Mutating a nanobody against a BON domain-containing protein

The target was a BON domain-containing protein from the Terrabacteria group.

Target sequence: MPNPRRLYTIRIAGRLGATALSAFPSMACELRGSETVLTGRLEDRSALFGVLAQIEALDLDLVELRCVGSRARSPESGHDHSPDCG

Starting nanobody, numbered sequentially along the chain: QVQLQESGGGLVQAGGSLRLSCAASGTPVSKYNMGWYRQAPGKERELVAGILHKGTPTYADSVKSRFTISRDNAKNTVYLQMNSLKPEDTAVYYCAAESVYNADDNYWGQGTQVTVSS

The predicted pose of the binder on its target:
């Protein structure tokens, strides 16, 4: 049963090192100034909550979560660039 | 101020085991993400195993199930138990204390040689 994979961008305060990043194998990392941006396509809501739970378990400071191209709550409409992530 | 000292390296036959120790001074190891890295000749240094400040271990795929990282906060020491060693595991192994929020503030040990003969 296929779910469309959604692209998520997660901003975390601090410049995470390789050991911390190894806890997020499904995400690509970019360091931006004093922040770390994780980007990845996640299969479903459960995969997203798994990443968020890991952020919480590691006591990291989540700054922003964004979803690009999401179709939450609108199953019949394919629409523009308004992300709608939980 | 933070100092890391590795020990436990040596020569071992394929299939054998070694335990590496990383004794820290100047700070509790529990305040850092502690990592074991290795560097073989002609290759880039790679993360082998880590134990995050909250205690969660992580492993490179190449060593998963064979290596176990652990931490003893009372002795301020991190360990790497290496079982079922292969010639490909031959490298200098480094302990690192990595700042949780700023990877530019890392501390490194001097390294300990592990050599696995076939």
């Amino acid at each position: 049963m296929p779910n469309p994979r959604r692209l998520y961008t997660i901003r975390i305060a601090g410049r995470l090192g390789a050991t911390a990043l190894s806890a997020f194998p499904s995400m690509a990392c970019e360091l931006r100034g004093s922040e770390t941006v994780l980007t990845g396509r996640l299969e479903d809501r459960s995969a997203l909550f798994g990443v968020l739970a890991q952020i919480e378990a590691l006591d990291l400071d989540l700054v922003e979560l964004r979803c690009v191209g999401s179709r939450a709550r609108s199953p019949e409409s394919g629409h523009d660039h308004s992300p709608d992530c939980g | 101020q933070v100092q890391l000292q590795e020990s436990g390296g040596g020569l071992v036959q394929a299939g054998g085991s070694l335990r590496l120790s990383c004794a820290a001074s100047g700070t509790p190891v529990s305040k850092y993400n502690m990592g074991w890295y290795r560097q073989a000749p002609g290759k880039e240094r790679e993360l082998v195993a880590g134990i995050l400040h909250k205690g969660t271990p992580t492993y490179a795929d190449s060593v998963k199930s064979r290596f176990t990282i652990s931490r003893d906060n009372a002795k301020n020491t991190v360990y790497l138990q290496m079982n079922s060693l292969k010639p490909e595991d031959t490298a200098v192994y480094y302990c690192a204390a990595e700042s949780v929020y700023n990877a530019d503030d890392n501390y490194w040990g001097q390294g300990t040689q592990v050599t696995v003969s076939s």

All structures and outcomes described here were predicted by computation, and none was measured in an experiment.

1. The first variant put histidine in place of Lys54 in the binder's CDR2 loop and tyrosine in place of Ala103 in CDR3. Lys54 had rested against target Asp59, and Ala103 had shared a backbone hydrogen bond with target Arg15. The predicted effect on binding, judged against the starting design, was a reduction. The variant could not be placed reliably on the target, so its contacts offered no explanation. The starting design remained the running best.

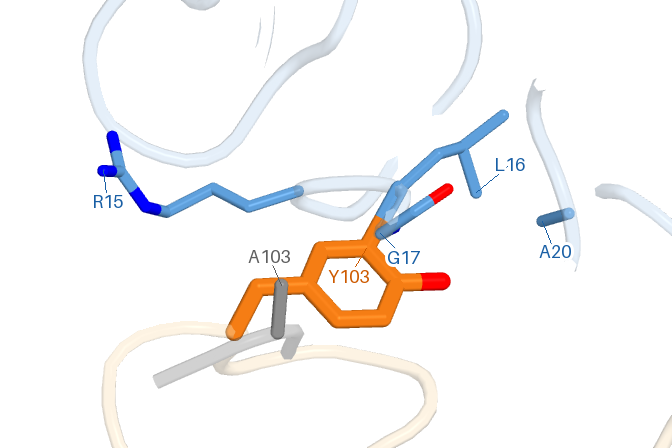
Tyrosine in place of Ala103 near target Arg15, Leu16 and Gly17, with the old side chain gray, the new one orange and the target's residues blue. In every panel, a dashed line is a polar contact in that particular model; a bond that most other predictions lack is treated as absent in the text.

2. Next came aspartate in place of Asn33 in CDR1 and arginine in place of Leu52 in CDR2. Both original residues had touched target Thr19, and Leu52 had also reached target Leu58. Engineered into the running best, the mutations were predicted to loosen binding greatly. No dependable bound arrangement emerged. Burying charge against threonine and leucine was probably costly, although either mutation could have been responsible.

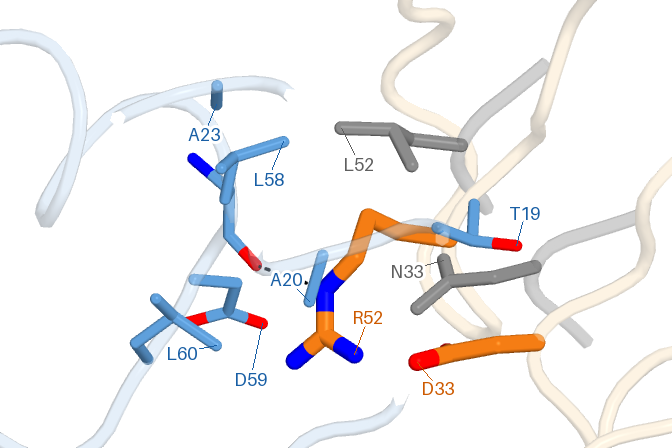
Arginine in place of Leu52 and aspartate in place of Asn33, with target Thr19, Ala20 and Leu58.

3. This variant had proline in place of Thr56 in CDR2 and leucine in place of Asn106 in CDR3. Thr56 had only grazed target Leu58, and Asn106 had made no lasting contact. Predicted binding improved, and both mutations were carried forward. Neither new residue held a steady contact, but binder Tyr37, in the framework, gained hydrogen bonds to the backbone and side chain of target Thr19, and binder Glu98 settled against target Gly17. The benefit therefore seemed indirect, perhaps through a change in loop shape or stiffness.

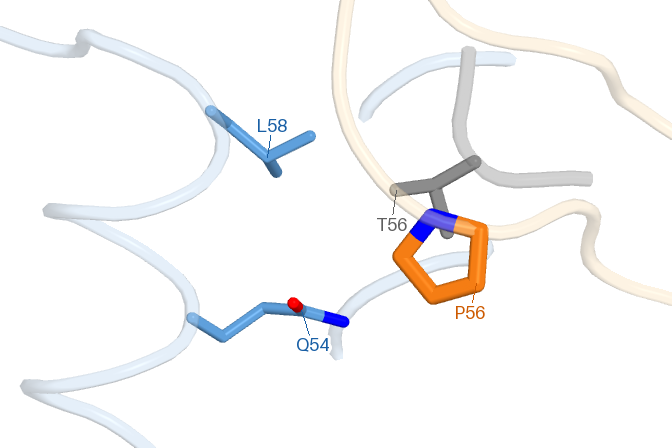
Proline in place of Thr56, with target Gln54 and Leu58.

4. Threonine in place of Asn33 was paired with aspartate in place of Leu52. In the running best, Asn33 lay against target Thr19, while Leu52 covered target Thr19, Ala20 and Leu58. In the prediction, the pair seemed to hurt binding badly. The modelled complex was too uncertain to read. A carboxylate on that largely nonpolar patch would lose water without finding a charged partner, a plausible cause that could not be separated from the change at position 33.

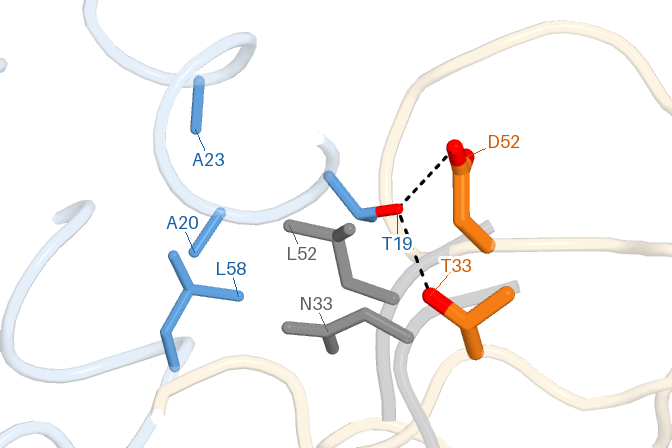
Aspartate in place of Leu52 and threonine in place of Asn33, with target Thr19, Ala20 and Leu58.

5. The binder received tyrosine in place of Asn33 and valine in place of Glu98 in CDR3. Asn33 had touched target Thr19. Glu98 had lain against target Gly17 and Thr19, hydrogen bonding to the Thr19 side chain and the backbone of target Ala18, Thr19 and Ala20. The computed verdict was much worse binding, with no trustworthy placement on the target. Those backbone groups begin a helix, where exposed amides suit a carboxylate. Valine could not cap a helix in this way, though the bulky tyrosine may also have interfered.

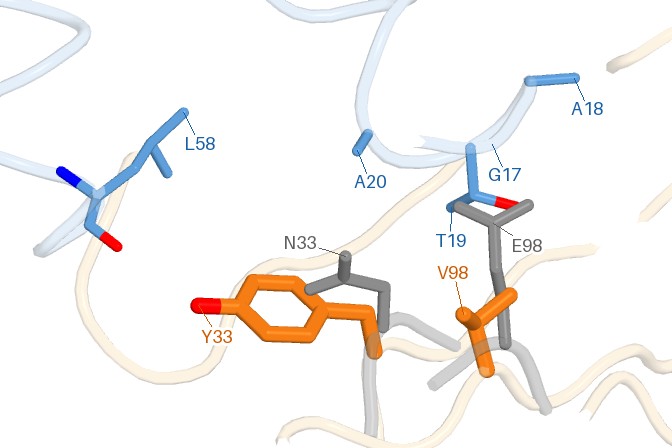
Tyrosine in place of Asn33 and valine in place of Glu98, laid onto the earlier design's pose beside target Gly17, Ala18, Thr19 and Ala20.

6. Alanine in place of Gly55 in CDR2 came with valine in place of Ala103. Gly55 had brushed target Leu58, and Ala103 had bonded to the backbone of target Arg15. The prediction placed this variant below the running best. Ala55 now pressed on target Leu58, while Val103 kept the backbone bond and leaned on target Arg15, Leu16 and Gly17. However, binder Leu52 lost target Ala20, and binder His53 lost its hydrogen bond to the backbone of target Leu58. The added bulk may have nudged CDR2 out of a better fit.

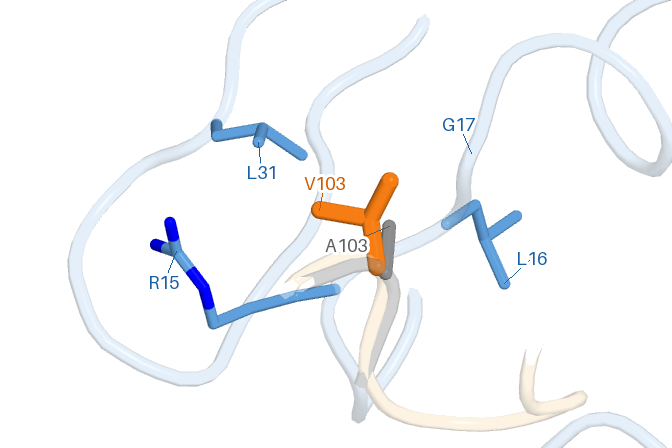
Valine in place of Ala103, with target Arg15, Leu16 and Gly17.

7. In CDR3, histidine went in place of both Tyr101 and Asp104. Tyr101 had hydrogen bonded to the backbone of target Arg15 and Asp59, and Asp104 had formed a salt bridge with that arginine. The effect on predicted binding was a large reduction. His101 preserved the tyrosine's bonds, but His104 scarcely reached target Arg15, and binder Tyr37 lost its bond to the backbone of target Thr19. The missing salt bridge was the likelier cause, since histidine offers arginine no negative charge.

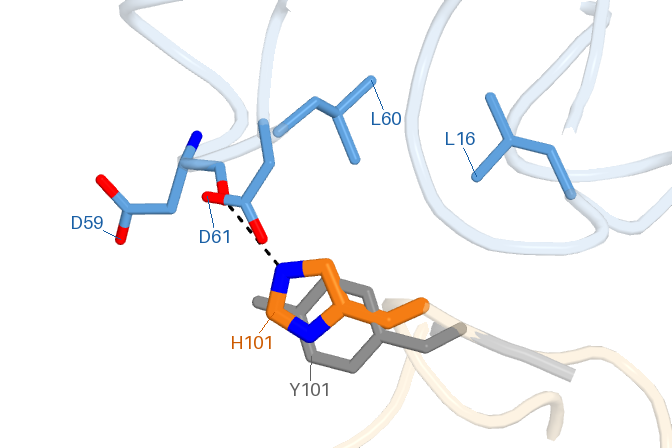
Histidine in place of Tyr101, with target Leu16, Asp59 and Leu60.

8. This variant carried isoleucine in place of Thr58 in CDR2 and arginine in place of Tyr101. Thr58 had touched target Ser22 and Ala23 and hydrogen bonded to the serine, while Tyr101 had bonded to the backbone of target Arg15 and Asp59. Built into the running best, the pair loosened modelled binding. Ile58 kept the packing but had no hydroxyl for the serine, and Arg101 kept only the bond to Arg15. Binder Leu47 gained contact with target Thr19 as binder Asn33 lost it. Binder His53 also lost its bond to target Leu58, and binder Lys54 its salt bridge to target Asp59. The lost polar pairings probably outweighed the new packing.

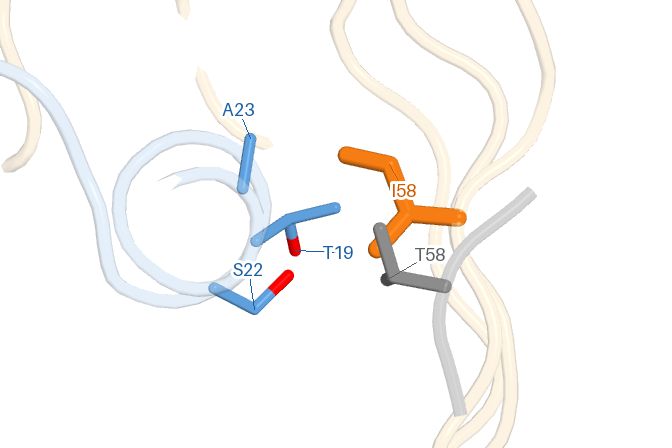
Isoleucine in place of binder Thr58, with target Thr19, Ser22 and Ala23.

9. Leucine in place of Gly50 was combined with aspartate in place of Leu52, both in CDR2. Gly50 had skimmed target Thr19, and Leu52 had covered target Thr19, Ala20 and Leu58. Predicted binding was greatly weakened relative to the running best, and no credible complex formed. Aspartate again seemed ill suited to the nonpolar patch, and leucine may not have fitted the space beside the glycine.

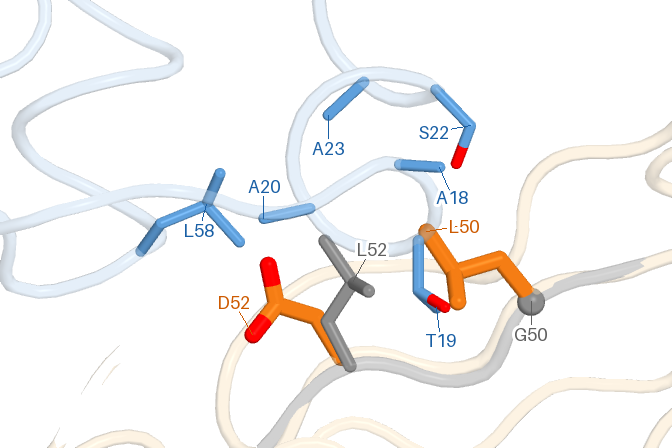
Aspartate in place of Leu52 and leucine in place of Gly50, laid onto the earlier design's pose beside target Thr19, Ala20 and Leu58.

10. Serine in place of Leu52 accompanied isoleucine in place of Pro56. Leu52 had sat on target Thr19, Ala20 and Leu58, whereas Pro56 had no regular partner. The pair seemed to hurt computed binding severely. Ile56 reached target Ala57 and Leu58, but Ser52 retained only a faint touch on that leucine. Hydrogen bonds from binder Tyr37 to target Thr19 and from binder His53 to target Leu58 disappeared. The small, polar serine probably left a gap that unsettled its neighbours.

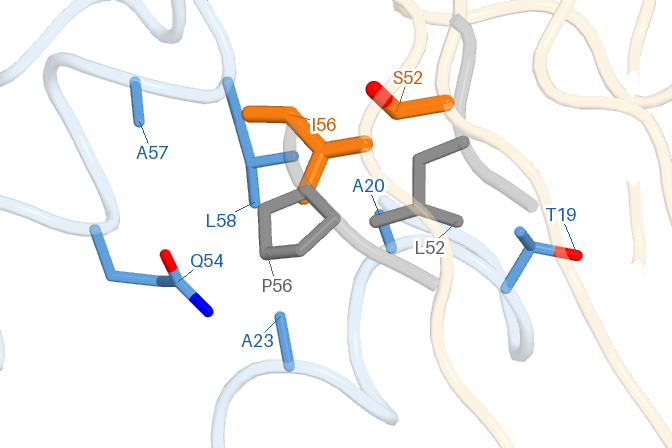
Serine in place of Leu52 and isoleucine in place of Pro56, with target Thr19, Ala20, Ala57 and Leu58.

11. The next mutations were isoleucine in place of Leu52 and threonine in place of Ala103. The leucine had contacted target Thr19, Ala20 and Leu58, and the alanine had paired with the backbone of target Arg15. The predicted verdict was sharply worse binding. With the binder's position unresolved, no contacts explained the loss. Both new side chains branch next to the backbone, so shape may have mattered even where nonpolar character was preserved.

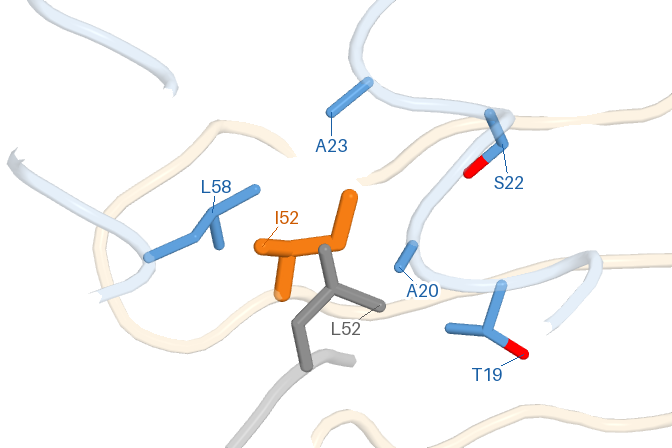
Isoleucine in place of Leu52, with target Thr19, Ala20 and Leu58.

12. Tyrosine in place of Ala103 was tried with glutamate in place of Asp104. Both old residues had held target Arg15, the alanine through its backbone and the aspartate through a salt bridge. Modelling put the variant far below the running best and gave no convincing bound structure. Glutamate kept the negative charge, so charge alone appeared insufficient. Its extra length, the tyrosine's bulk or both may have disturbed the loop.

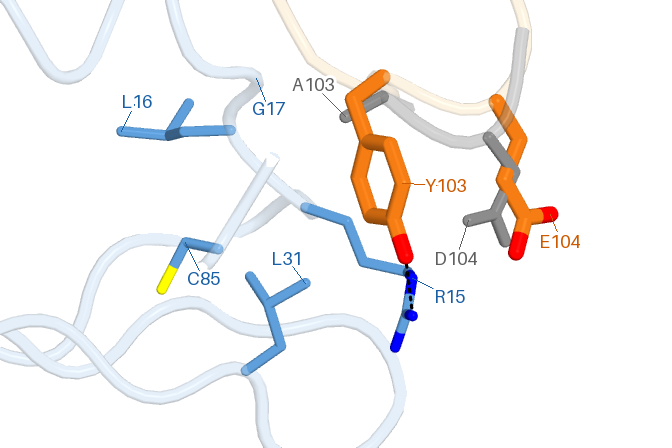
Tyrosine in place of Ala103 and glutamate in place of Asp104, with target Arg15, Leu16 and Gly17.

13. This variant had alanine in place of Leu52 and isoleucine in place of Asp104. Leu52 had covered target Thr19, Ala20 and Leu58, and Asp104 had paired with the charge of target Arg15. The expected effect on binding was a steep reduction. Ala52 only grazed target Thr19 and Leu58, and Ile104 lay against the arginine without a salt bridge. Binder Leu47 picked up target Ala18, but binder Tyr37 and His53 lost their hydrogen bonds to the target. The same losses had accompanied Ser52, suggesting that the leucine helped seat the surrounding interface.

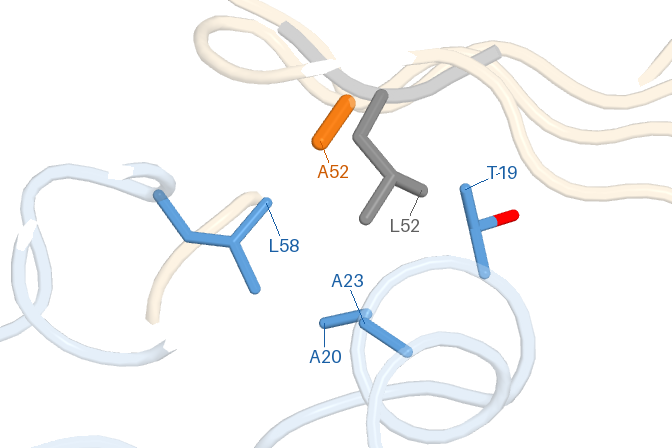
Alanine in place of Leu52, with target Thr19, Ala20 and Leu58.

14. CDR3 received histidine in place of Ser99 and proline in place of Val100. Ser99 had made no consistent contact, and Val100 had lightly touched target Leu16 and Leu60. The prediction placed the variant above the running best, and both mutations were kept. His99 also lacked a steady partner, and Pro100 touched the same leucines just as lightly, so contacts did not explain the gain. Proline may have stiffened the loop in a suitable shape.

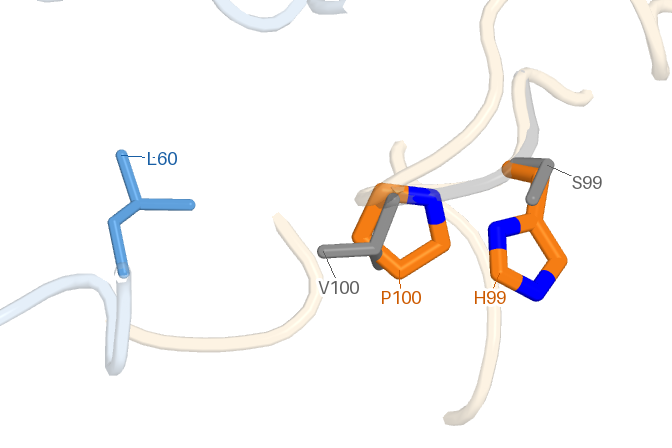
Proline in place of Val100 and histidine in place of Ser99, with target Leu60.

15. Isoleucine in place of Pro56 returned, now with phenylalanine in place of Tyr101. Pro56 had no stable contact, while Tyr101 had bonded to the backbone of target Arg15 and Asp59 and rested on target Leu60. Predicted binding improved, and this variant became the running best. Ile56 settled on target Ala57 and Leu58, although binder Leu52 lost target Ala20. Phe101, lacking a hydroxyl, gave up the bond to Asp59 but kept the other contacts. Added nonpolar packing plausibly outweighed these losses. The result also pointed to serine as the main problem in variant 10.

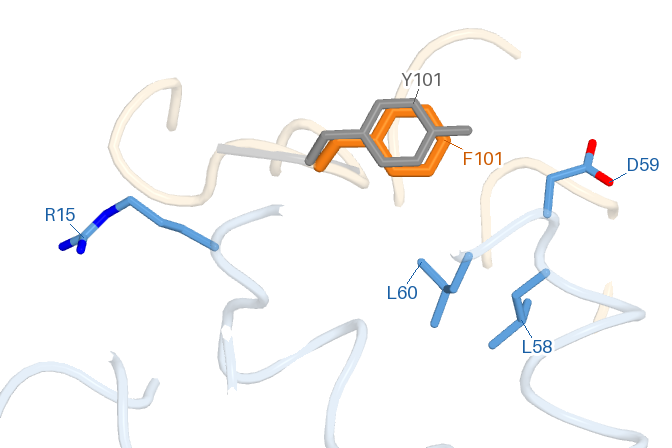
Phenylalanine in place of Tyr101, with target Arg15, Asp59 and Leu60.

16. Threonine in place of Pro100 was paired with tyrosine in place of Phe101. Pro100 had brushed target Leu16 and Leu60, while Phe101 had rested on Leu60 and bonded to the backbone of target Arg15. The pair seemed to hurt predicted binding and was not kept. Thr100 made the same light contacts, and Tyr101 regained the bond to the backbone of target Asp59, but binder Tyr37 lost its bond to the backbone of target Thr19. The restored bond was perhaps worth little, since a hydroxyl must shed water to form it, and losing proline may have relaxed the loop.

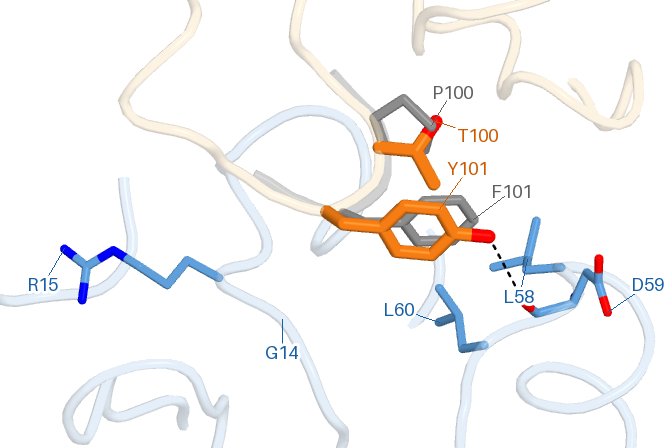
Tyrosine in place of Phe101 and threonine in place of Pro100, with target Arg15, Asp59 and Leu60.

The best design overall was variant 15, which differed from the start by Ile56, His99, Pro100, Phe101 and Leu106. It was predicted to bind far better than the starting nanobody, and its interface was modelled with confidence.

Final sequence: QVQLQESGGGLVQAGGSLRLSCAASGTPVSKYNMGWYRQAPGKERELVAGILHKGIPTYADSVKSRFTISRDNAKNTVYLQMNSLKPEDTAVYYCAAEHPFNADDLYWGQGTQVTVSS

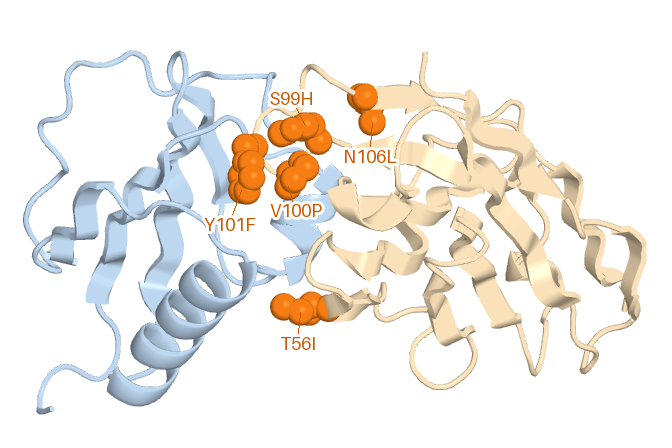
The whole final complex, with the target pale blue, the binder pale orange and the side chains that differ from the start as orange spheres.

Mutations always came in pairs, so preferences at single positions remained inferences. Along the target helix beginning at Ala18, the predictions favored precise polar partners: binder Glu98 capping the backbone, Tyr37 bonding to target Thr19 with Asn33 alongside, and the Thr58 hydroxyl meeting target Ser22. Around target Leu58, they favored nonpolar packing from binder Leu52 and Ile56, supported by a hydrogen bond from His53 and a salt bridge from Lys54 to target Asp59.

In CDR3, the predictions favored proline at 100, a phenylalanine ring at 101 against target Leu60, and a small alanine at 103 beside a short, acidic aspartate at 104. Positions 101 and 103 held the backbone of target Arg15 while Asp104 met its charge. The changes to avoid, as modelled, were adding bulk at 103, replacing the acids at 98 or 104 and, most consistently, replacing Leu52, where every variant with a charged, smaller or differently branched side chain fared far worse.